# Mutating an antibody Fv against a Natronoarchaeum output domain

The target was a halobacterial output domain-containing protein from Natronoarchaeum, possibly just one domain of it. The site spanned a charged strand, a neighbouring helix and nearby sheet residues.

Target sequence: MTGTTHGGHDRQQRIKREWDETTPPSTALVRAVANARGVEPTDLRPLYEVVDAEALDSLVRERDVTMTVEYHDFLATIHGDGRIELVDCEDES

Starting Fv: VH: EVQLVESGGGLVQPGGSLRLSCAASGFTISSNFIHWVRQAPGQGLEWVAYIDPRDGDTSYADSVKGRFTISADTSKNTAYLQMNSLRAEDTAVYYCARPAVYDGGVKLYDEFEYWGQGTLVTVSS VL: DIQMTQSPSSLSASVGDRVTITCRASQSSNNLFAWYQQKPGKAPKLLIYSASKLLSGVPSRFSGSRSGTDFTLTISSLQPEDFATYYCQQYDFRSDTFTFGQGTKVEIK

In silico complex, binder last:
Amino acid sequence: MTGTTHGGHDRQQRIKREWDETTPPSTALVRAVANARGVEPTDLRPLYEVVDAEALDSLVRERDVTMTVEYHDFLATIHGDGRIELVDCEDES
Amino acid sequence: EVQLVESGGGLVQPGGSLRLSCAASGFTISSNFIHWVRQAPGQGLEWVAYIDPRDGDTSYADSVKGRFTISADTSKNTAYLQMNSLRAEDTAVYYCARPAVYDGGVKLYDEFEYWGQGTLVTVSS
Amino acid sequence: DIQMTQSPSSLSASVGDRVTITCRASQSSNNLFAWYQQKPGKAPKLLIYSASKLLSGVPSRFSGSRSGTDFTLTISSLQPEDFATYYCQQYDFRSDTFTFGQGTKVEIK
């Protein structure tokens, strides 16, 4: 029997963004996370430590490709249609 | 030019219902969040609800949950606020509002760049 | 459930004065924060987004800053058109809700 836990990210705890098709998806992801954290993009851990940025850009720019990466305590989902969603990862450890 | 025009305000008794409309022009609501924000006479601003017409996602302030329903009709480029079980404290000017500020190639949805001029709802016996 | 406490509730100032308005969030927050100006009988106007970024077309005498849970709007040299009520606003993405401060009325001394 499985029980429901409290304090997870299964609630509506998300930040919605959209990337401009003239901006690389990897760049938009970094900027969206930096904005949400209130820091400059250069203050973040480099994106290449979590994903191949060139591959991300190539895959997402093809329509209907959706990617999810964990970056700076967000679970970030990037859609080919321009949507970016940031879900707060509850990381107590 | 972006415009938002509210309508449907008026006088209603407590426990009554009203439906507000927010007619949009200069943009397509299917690509933008639409919010309702209210202001009681002589008081501050209070956020009420939003809808994302792309997927129908909604959120409500605790003060209106279960009584108010936000919806959108993209074919009419119009959002609606159905207000049921109205109370005296719901008396306010109701604004509809829309983000979107662009920040370095990213569209933000957390602040209200465009506002209508409001419609007055009075709940009084 | 982030609550915003805005201070002062009102102030009197003269043209040329430096004016400072503060909003305090009830708990740790992020930069999903904005400032608005509202004149009587009019809808609010957005001034500052992302805590400190000036909306295009807003005069440079307006600035915003953040220190922890304290957010500040500053008018460096008050002009006649700046007499208005100012509101802070935060988006709480954890509850997916928006909250305004109570407002600060800036009046002519």

All structures and binding effects here were computed, not measured. Antibody residues carry HC (heavy chain) or LC (light chain) and are numbered sequentially along each chain; unprefixed residues belong to the target.

Initially, CDR-H3 lay along the target from K16 to D20, CDR-H2 surrounded K16 with aspartates, and CDR-L3 covered I15 and F74. Each variant was made from the best design so far, called the parent.

## Variant 1: HC D to E at position 57

HC D57, in CDR-H2, formed salt bridges with R14 and K16. Lengthening it left predicted affinity about the same, and the parent stayed. Glutamate kept only the K16 bridge, suggesting that the one to R14 mattered little.

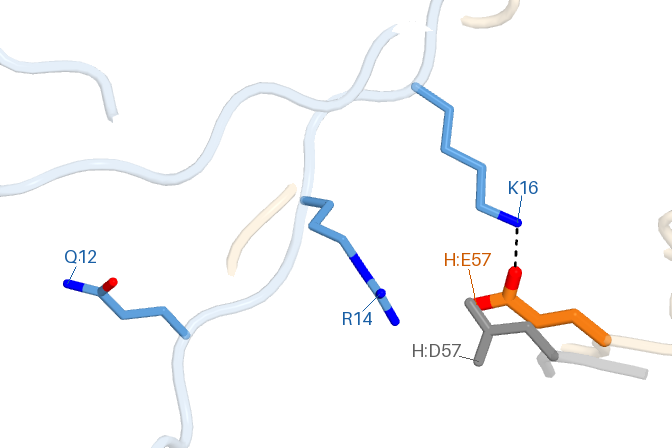
HC D to E at position 57 near Q12, R14 and K16, with the old side chain gray, the new one orange and target residues blue. These views use one predicted model apiece and draw its polar contacts as dashes; the text counts only contacts that most of the models share.

## Variant 2: HC D to Y at position 55, HC D to R at position 110, LC S to N at position 95

HC D55 paired with K16 and HC D110, in CDR-H3, with R17, while LC S95 had no steady contact. The variant was far inferior by the score and was dropped. It could not be placed reliably on the target. Removing acidic partners of a basic strand was a plausible cause, though no mutation was isolated.

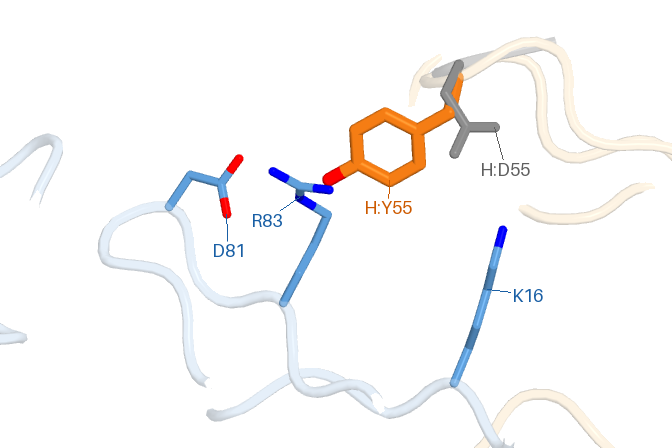
HC D to Y at position 55, laid onto the parent's pose, near K16, D81 and R83.

## Variant 3: LC S to I at position 29, LC F to W at position 93

LC S29 made no lasting contact. LC F93, in CDR-L3, rested against I15, F74 and D88 and shared a backbone hydrogen bond with R14. Predicted affinity was higher, and this became the parent.

The pose shifted, with LC W93 against I15, D88 and D91 and LC I29 still unengaged. LC N30 gained hydrogen bonds to R37 and D88, and LC N31 a backbone bond to A36, while LC R94 lost its D88 bridge. The larger ring may have reseated the light chain, but neither mutation was tested alone.

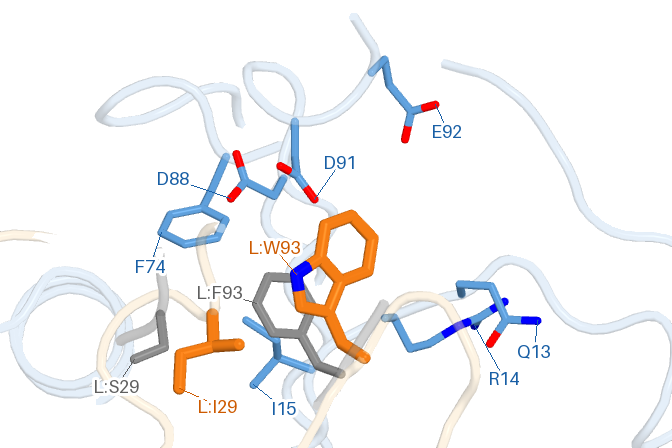
LC F to W at position 93 and S to I at position 29, with I15, F74, D88 and D91.

## Variant 4: HC Y to H at position 109

HC Y109 lay across K16, R17 and E18 and hydrogen-bonded to E18. With histidine, predicted affinity was lower, so tyrosine stayed. The smaller ring packed only against K16, apparently lacking the reach to cover the strand and bond to E18.

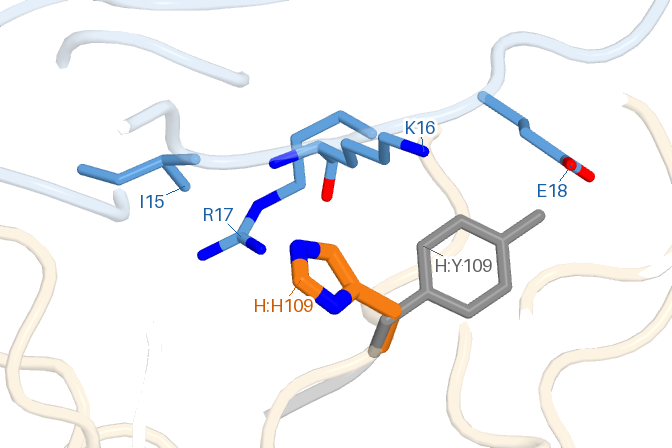
HC Y to H at position 109 beside K16, R17 and E18.

## Variant 5: HC G to N at position 105

HC G105, in CDR-H3, made a backbone hydrogen bond with D20. This variant proved far inferior by the score and was discarded. Asparagine kept that bond and added contacts with D20 and T23, but the bonds from HC G104 to R31 and LC N30 to D88 disappeared. Glycine may have allowed a loop shape worth more than the added contacts.

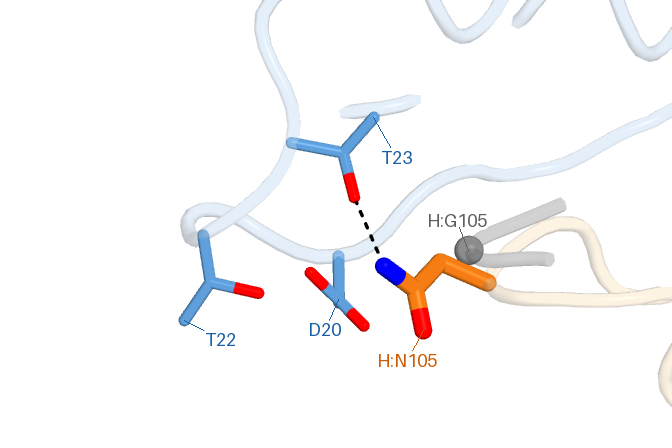
HC G to N at position 105 near D20, T22 and T23.

## Variant 6: HC T to Q at position 58, LC R to N at position 94

HC T58 had no steady partner, whereas LC R94 formed a salt bridge with D91. The pair gave lower predicted affinity and was not kept. LC N94 only grazed Q13, HC Q58 stayed unengaged, and the pose moved, with LC N30 losing its hydrogen bonds. The missing charge pair may have helped steady this parent's light chain.

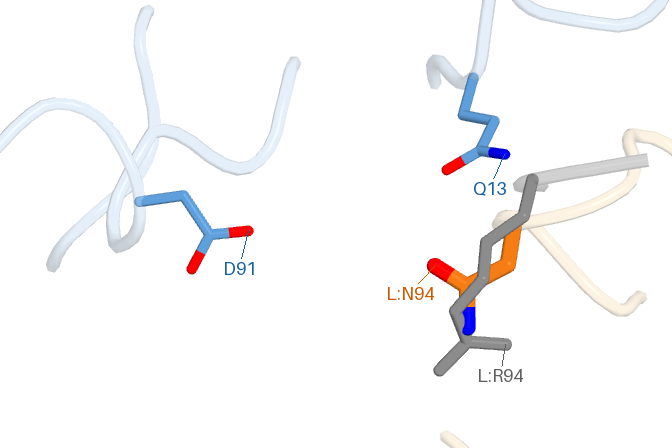
LC R to N at position 94 with Q13 and D91.

## Variant 7: HC G to S at position 105, HC Y to H at position 109, LC Y to L at position 91

HC G105 bonded to D20, HC Y109 covered K16 through E18, and LC Y91 just brushed R14. Predicted affinity was far lower, leaving the parent in place. No dependable pose emerged. Both HC positions had already resisted substitution, so a disrupted CDR-H3 seemed likely, though the LC mutation could have contributed.

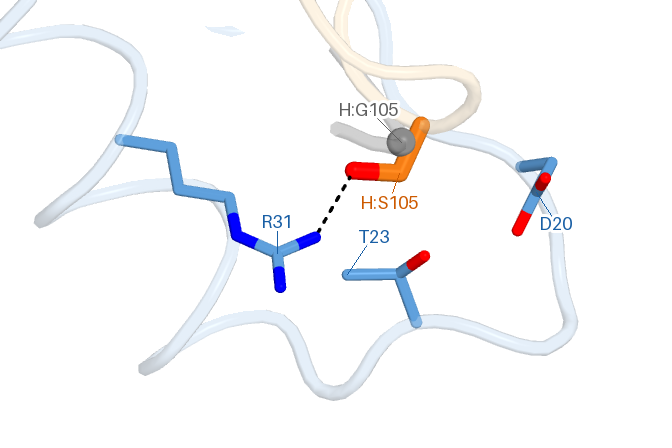
HC G to S at position 105 near D20, T23 and R31.

## Variant 8: HC R to K at position 54

HC R54, in CDR-H2, formed a salt bridge with E18. By the score, the variant was about level with the parent, which was retained. Lysine made the same bridge, so arginine's particular shape seemed unnecessary.

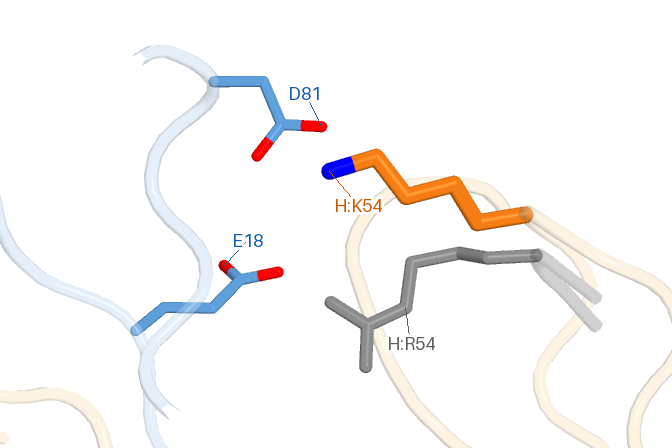
HC R to K at position 54 with E18 and D81.

## Variant 9: HC L to D at position 108

HC L108 sat against R17 and N35. Aspartate was inferior by the score, and leucine remained. The acid touched R17 without forming a salt bridge, the pose shifted, and hydrogen bonds from HC D103 and LC N30 were lost. It probably paid for shedding water without gaining a proper charge partner.

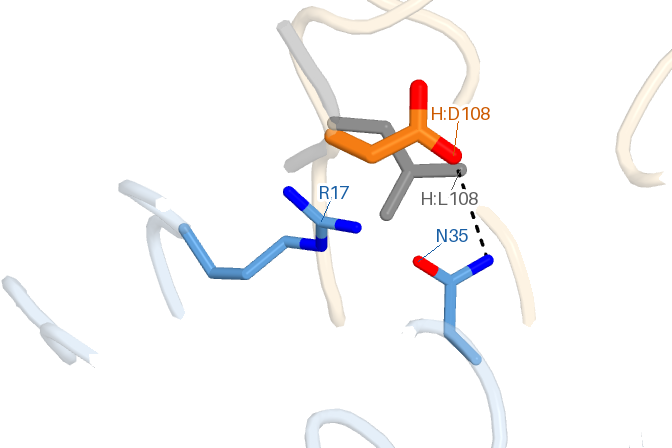
HC L to D at position 108 beside R17 and N35.

## Variant 10: HC D to H at position 57

In this parent, HC D57 bridged to K16 alone. Histidine gave higher predicted affinity and was carried forward. It scarcely touched K16, but that lysine gained a hydrogen bond from HC Y50 and a salt bridge with LC D96. Since glutamate had changed little earlier, thinning the acidic cluster may have let K16 settle among other partners.

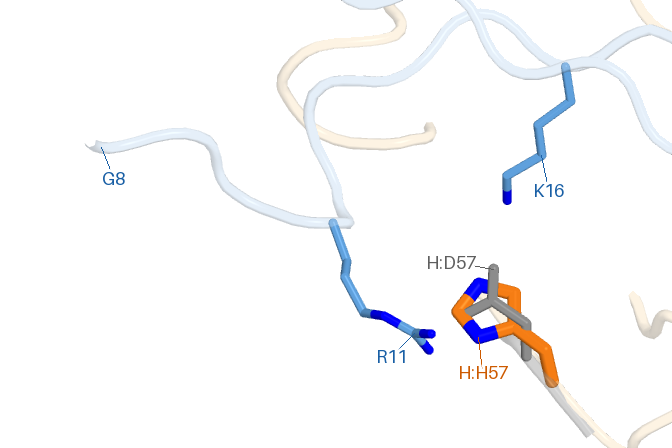
HC D to H at position 57 near G8, R11 and K16.

## Variant 11: HC R to N at position 54, HC K to R at position 107, LC N to L at position 30

HC R54 paired with E18, HC K107 held E18 by packing and a backbone bond, and LC N30 hydrogen-bonded to R37 and D88. The combination was superior by the score and became the parent.

HC N54 had no steady contact, HC R107 preserved the lysine's interactions, and LC L30 packed against F74. The LC D96 bridge to K16 was lost. Nonpolar contact with F74 may have outweighed the polar losses, but the credit could not be assigned to any one mutation.

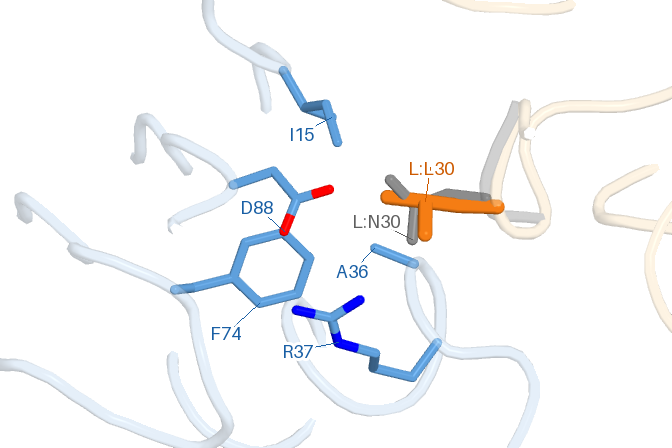
LC N to L at position 30 among I15, R37, F74 and D88.

## Variant 12: LC S to L at position 50, LC D to E at position 96

LC S50, in CDR-L2, hydrogen-bonded to N35, and LC D96 now lacked a steady partner. Predicted affinity came out lower, so neither mutation was kept. LC L50 leaned on N35 without the bond, and LC E96 skimmed R11 through R14. Framework residue LC R66 also lost its bond to the R37 backbone. Leucine's bulk may have disturbed the fit along the helix.

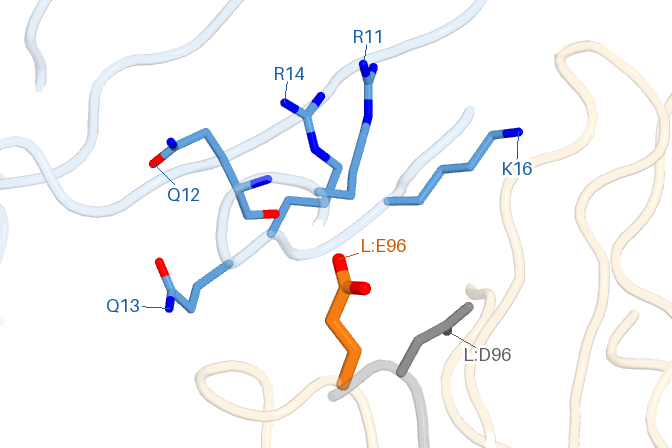
LC D to E at position 96 near R11, Q12, Q13 and R14.

## Variant 13: HC D to R at position 110, LC R to K at position 94

HC D110 formed a salt bridge with R17, while LC R94 made only glancing contact with R11 and Q13. Far inferior by the score, this variant was set aside. Its binding pose was uncertain, as in variant 2, which shared HC R110. Repulsion from R17 was the likeliest explanation, although that mutation was never tested alone.

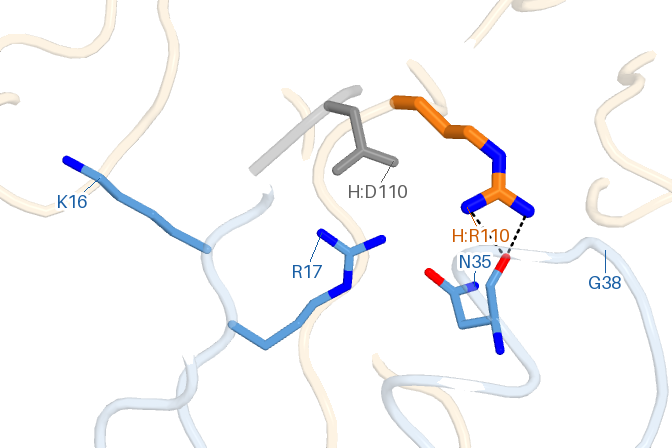
HC D to R at position 110 with K16, R17, N35 and G38.

## Variant 14: HC L to E at position 108

HC L108 now packed only against R17. Glutamate lowered predicted affinity and was not adopted. It hydrogen-bonded to N35, as did LC K53, but LC S50 lost its own bond there. Like aspartate, it formed no salt bridge with R17, suggesting that this spot preferred nonpolar packing against the arginine.

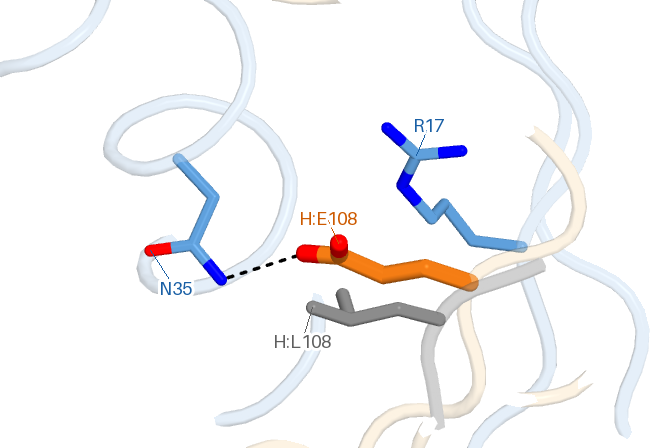
HC L to E at position 108 beside R17 and N35.

## Variant 15: HC Y to M at position 109, HC D to E at position 110

HC Y109 spanned K16 through E18 and bonded to E18, next to the bridge from HC D110 to R17. The result was inferior by the score, and the parent stood. Methionine kept the packing and glutamate the bridge, but the E18 hydrogen bond vanished. That loss echoed variant 4 and may explain the drop, though the longer acid could also have mattered.

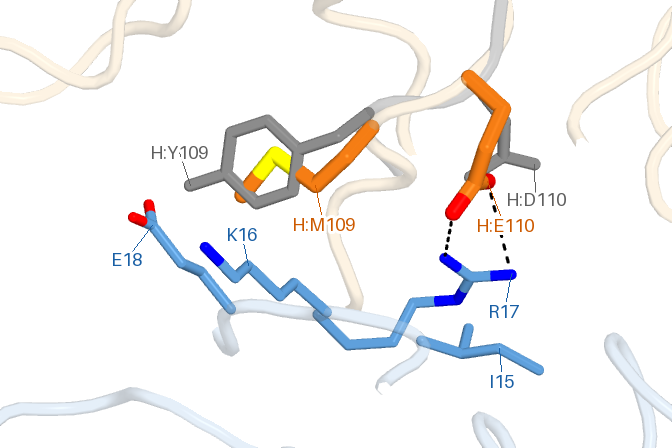
HC Y to M at position 109 and D to E at position 110, along K16, R17 and E18.

## Variant 16: LC L to F at position 30, LC S to G at position 50

LC L30 touched F74, and LC S50 bonded to N35. Predicted affinity was much lower, and both mutations were discarded. LC F30 reached R37, F74 and D88, while LC G50 hardly met N35. LC N31 and LC R66 lost hydrogen bonds to the backbone of N35 and R37, respectively. The bigger ring, the missing hydroxyl or both may have loosened the hold on the helix.

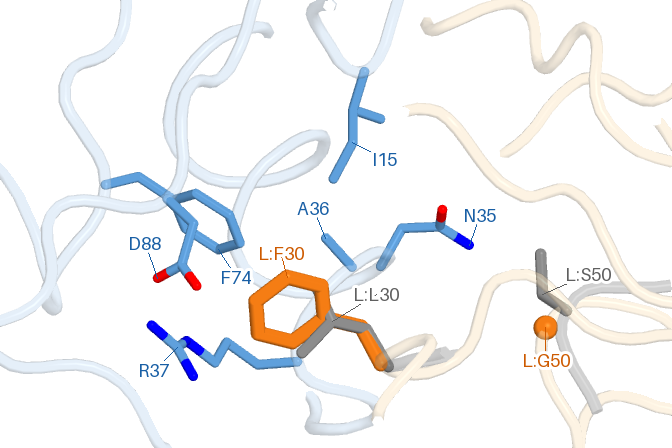
LC L to F at position 30 and S to G at position 50, with N35, R37, F74 and D88.

## The resulting design and what this target wants

Variant 11 was the best overall, with far higher predicted affinity than the start and a confidently modelled interface. It carried HC N54, HC H57, HC R107, LC I29, LC L30 and LC W93.

Final Fv: VH: EVQLVESGGGLVQPGGSLRLSCAASGFTISSNFIHWVRQAPGQGLEWVAYIDPNDGHTSYADSVKGRFTISADTSKNTAYLQMNSLRAEDTAVYYCARPAVYDGGVRLYDEFEYWGQGTLVTVSS VL: DIQMTQSPSSLSASVGDRVTITCRASQSILNLFAWYQQKPGKAPKLLIYSASKLLSGVPSRFSGSRSGTDFTLTISSLQPEDFATYYCQQYDWRSDTFTFGQGTKVEIK

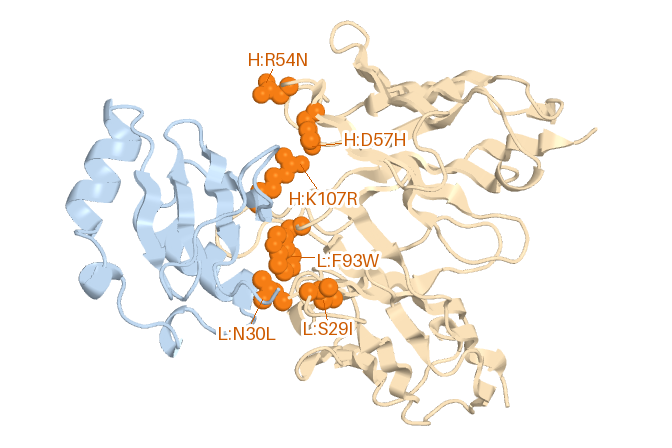
The whole final complex, with the target pale blue, the binder pale orange and side chains that differ from the start as orange spheres.

The predictions favored a CDR-H3 fitted closely to the stretch from K16 to D20. That meant glycine at HC 105, a backbone bond from HC 107 to E18, nonpolar HC V106 and HC L108 against R17, tyrosine at HC 109 bonding to E18, and aspartate at HC 110 pairing with R17. CDR-H2 needed less charge: histidine was preferred at HC 57, and the HC 54 salt bridge appeared dispensable.

On the light chain, they favored hydrophobic LC L30, LC L32 and LC W93 over the I15 and F74 patch, although LC L30 and LC W93 each arrived with other mutations. Small, polar LC S50 and LC N31, helped by LC R66, held the end of the helix.

They argued against replacing HC G105 or HC Y109 and against acids at HC 108. Combined mutations also cautioned against arginine at HC 110 and against losing the LC S50 hydroxyl. New contacts often failed to help when existing hydrogen bonds to the helix were lost.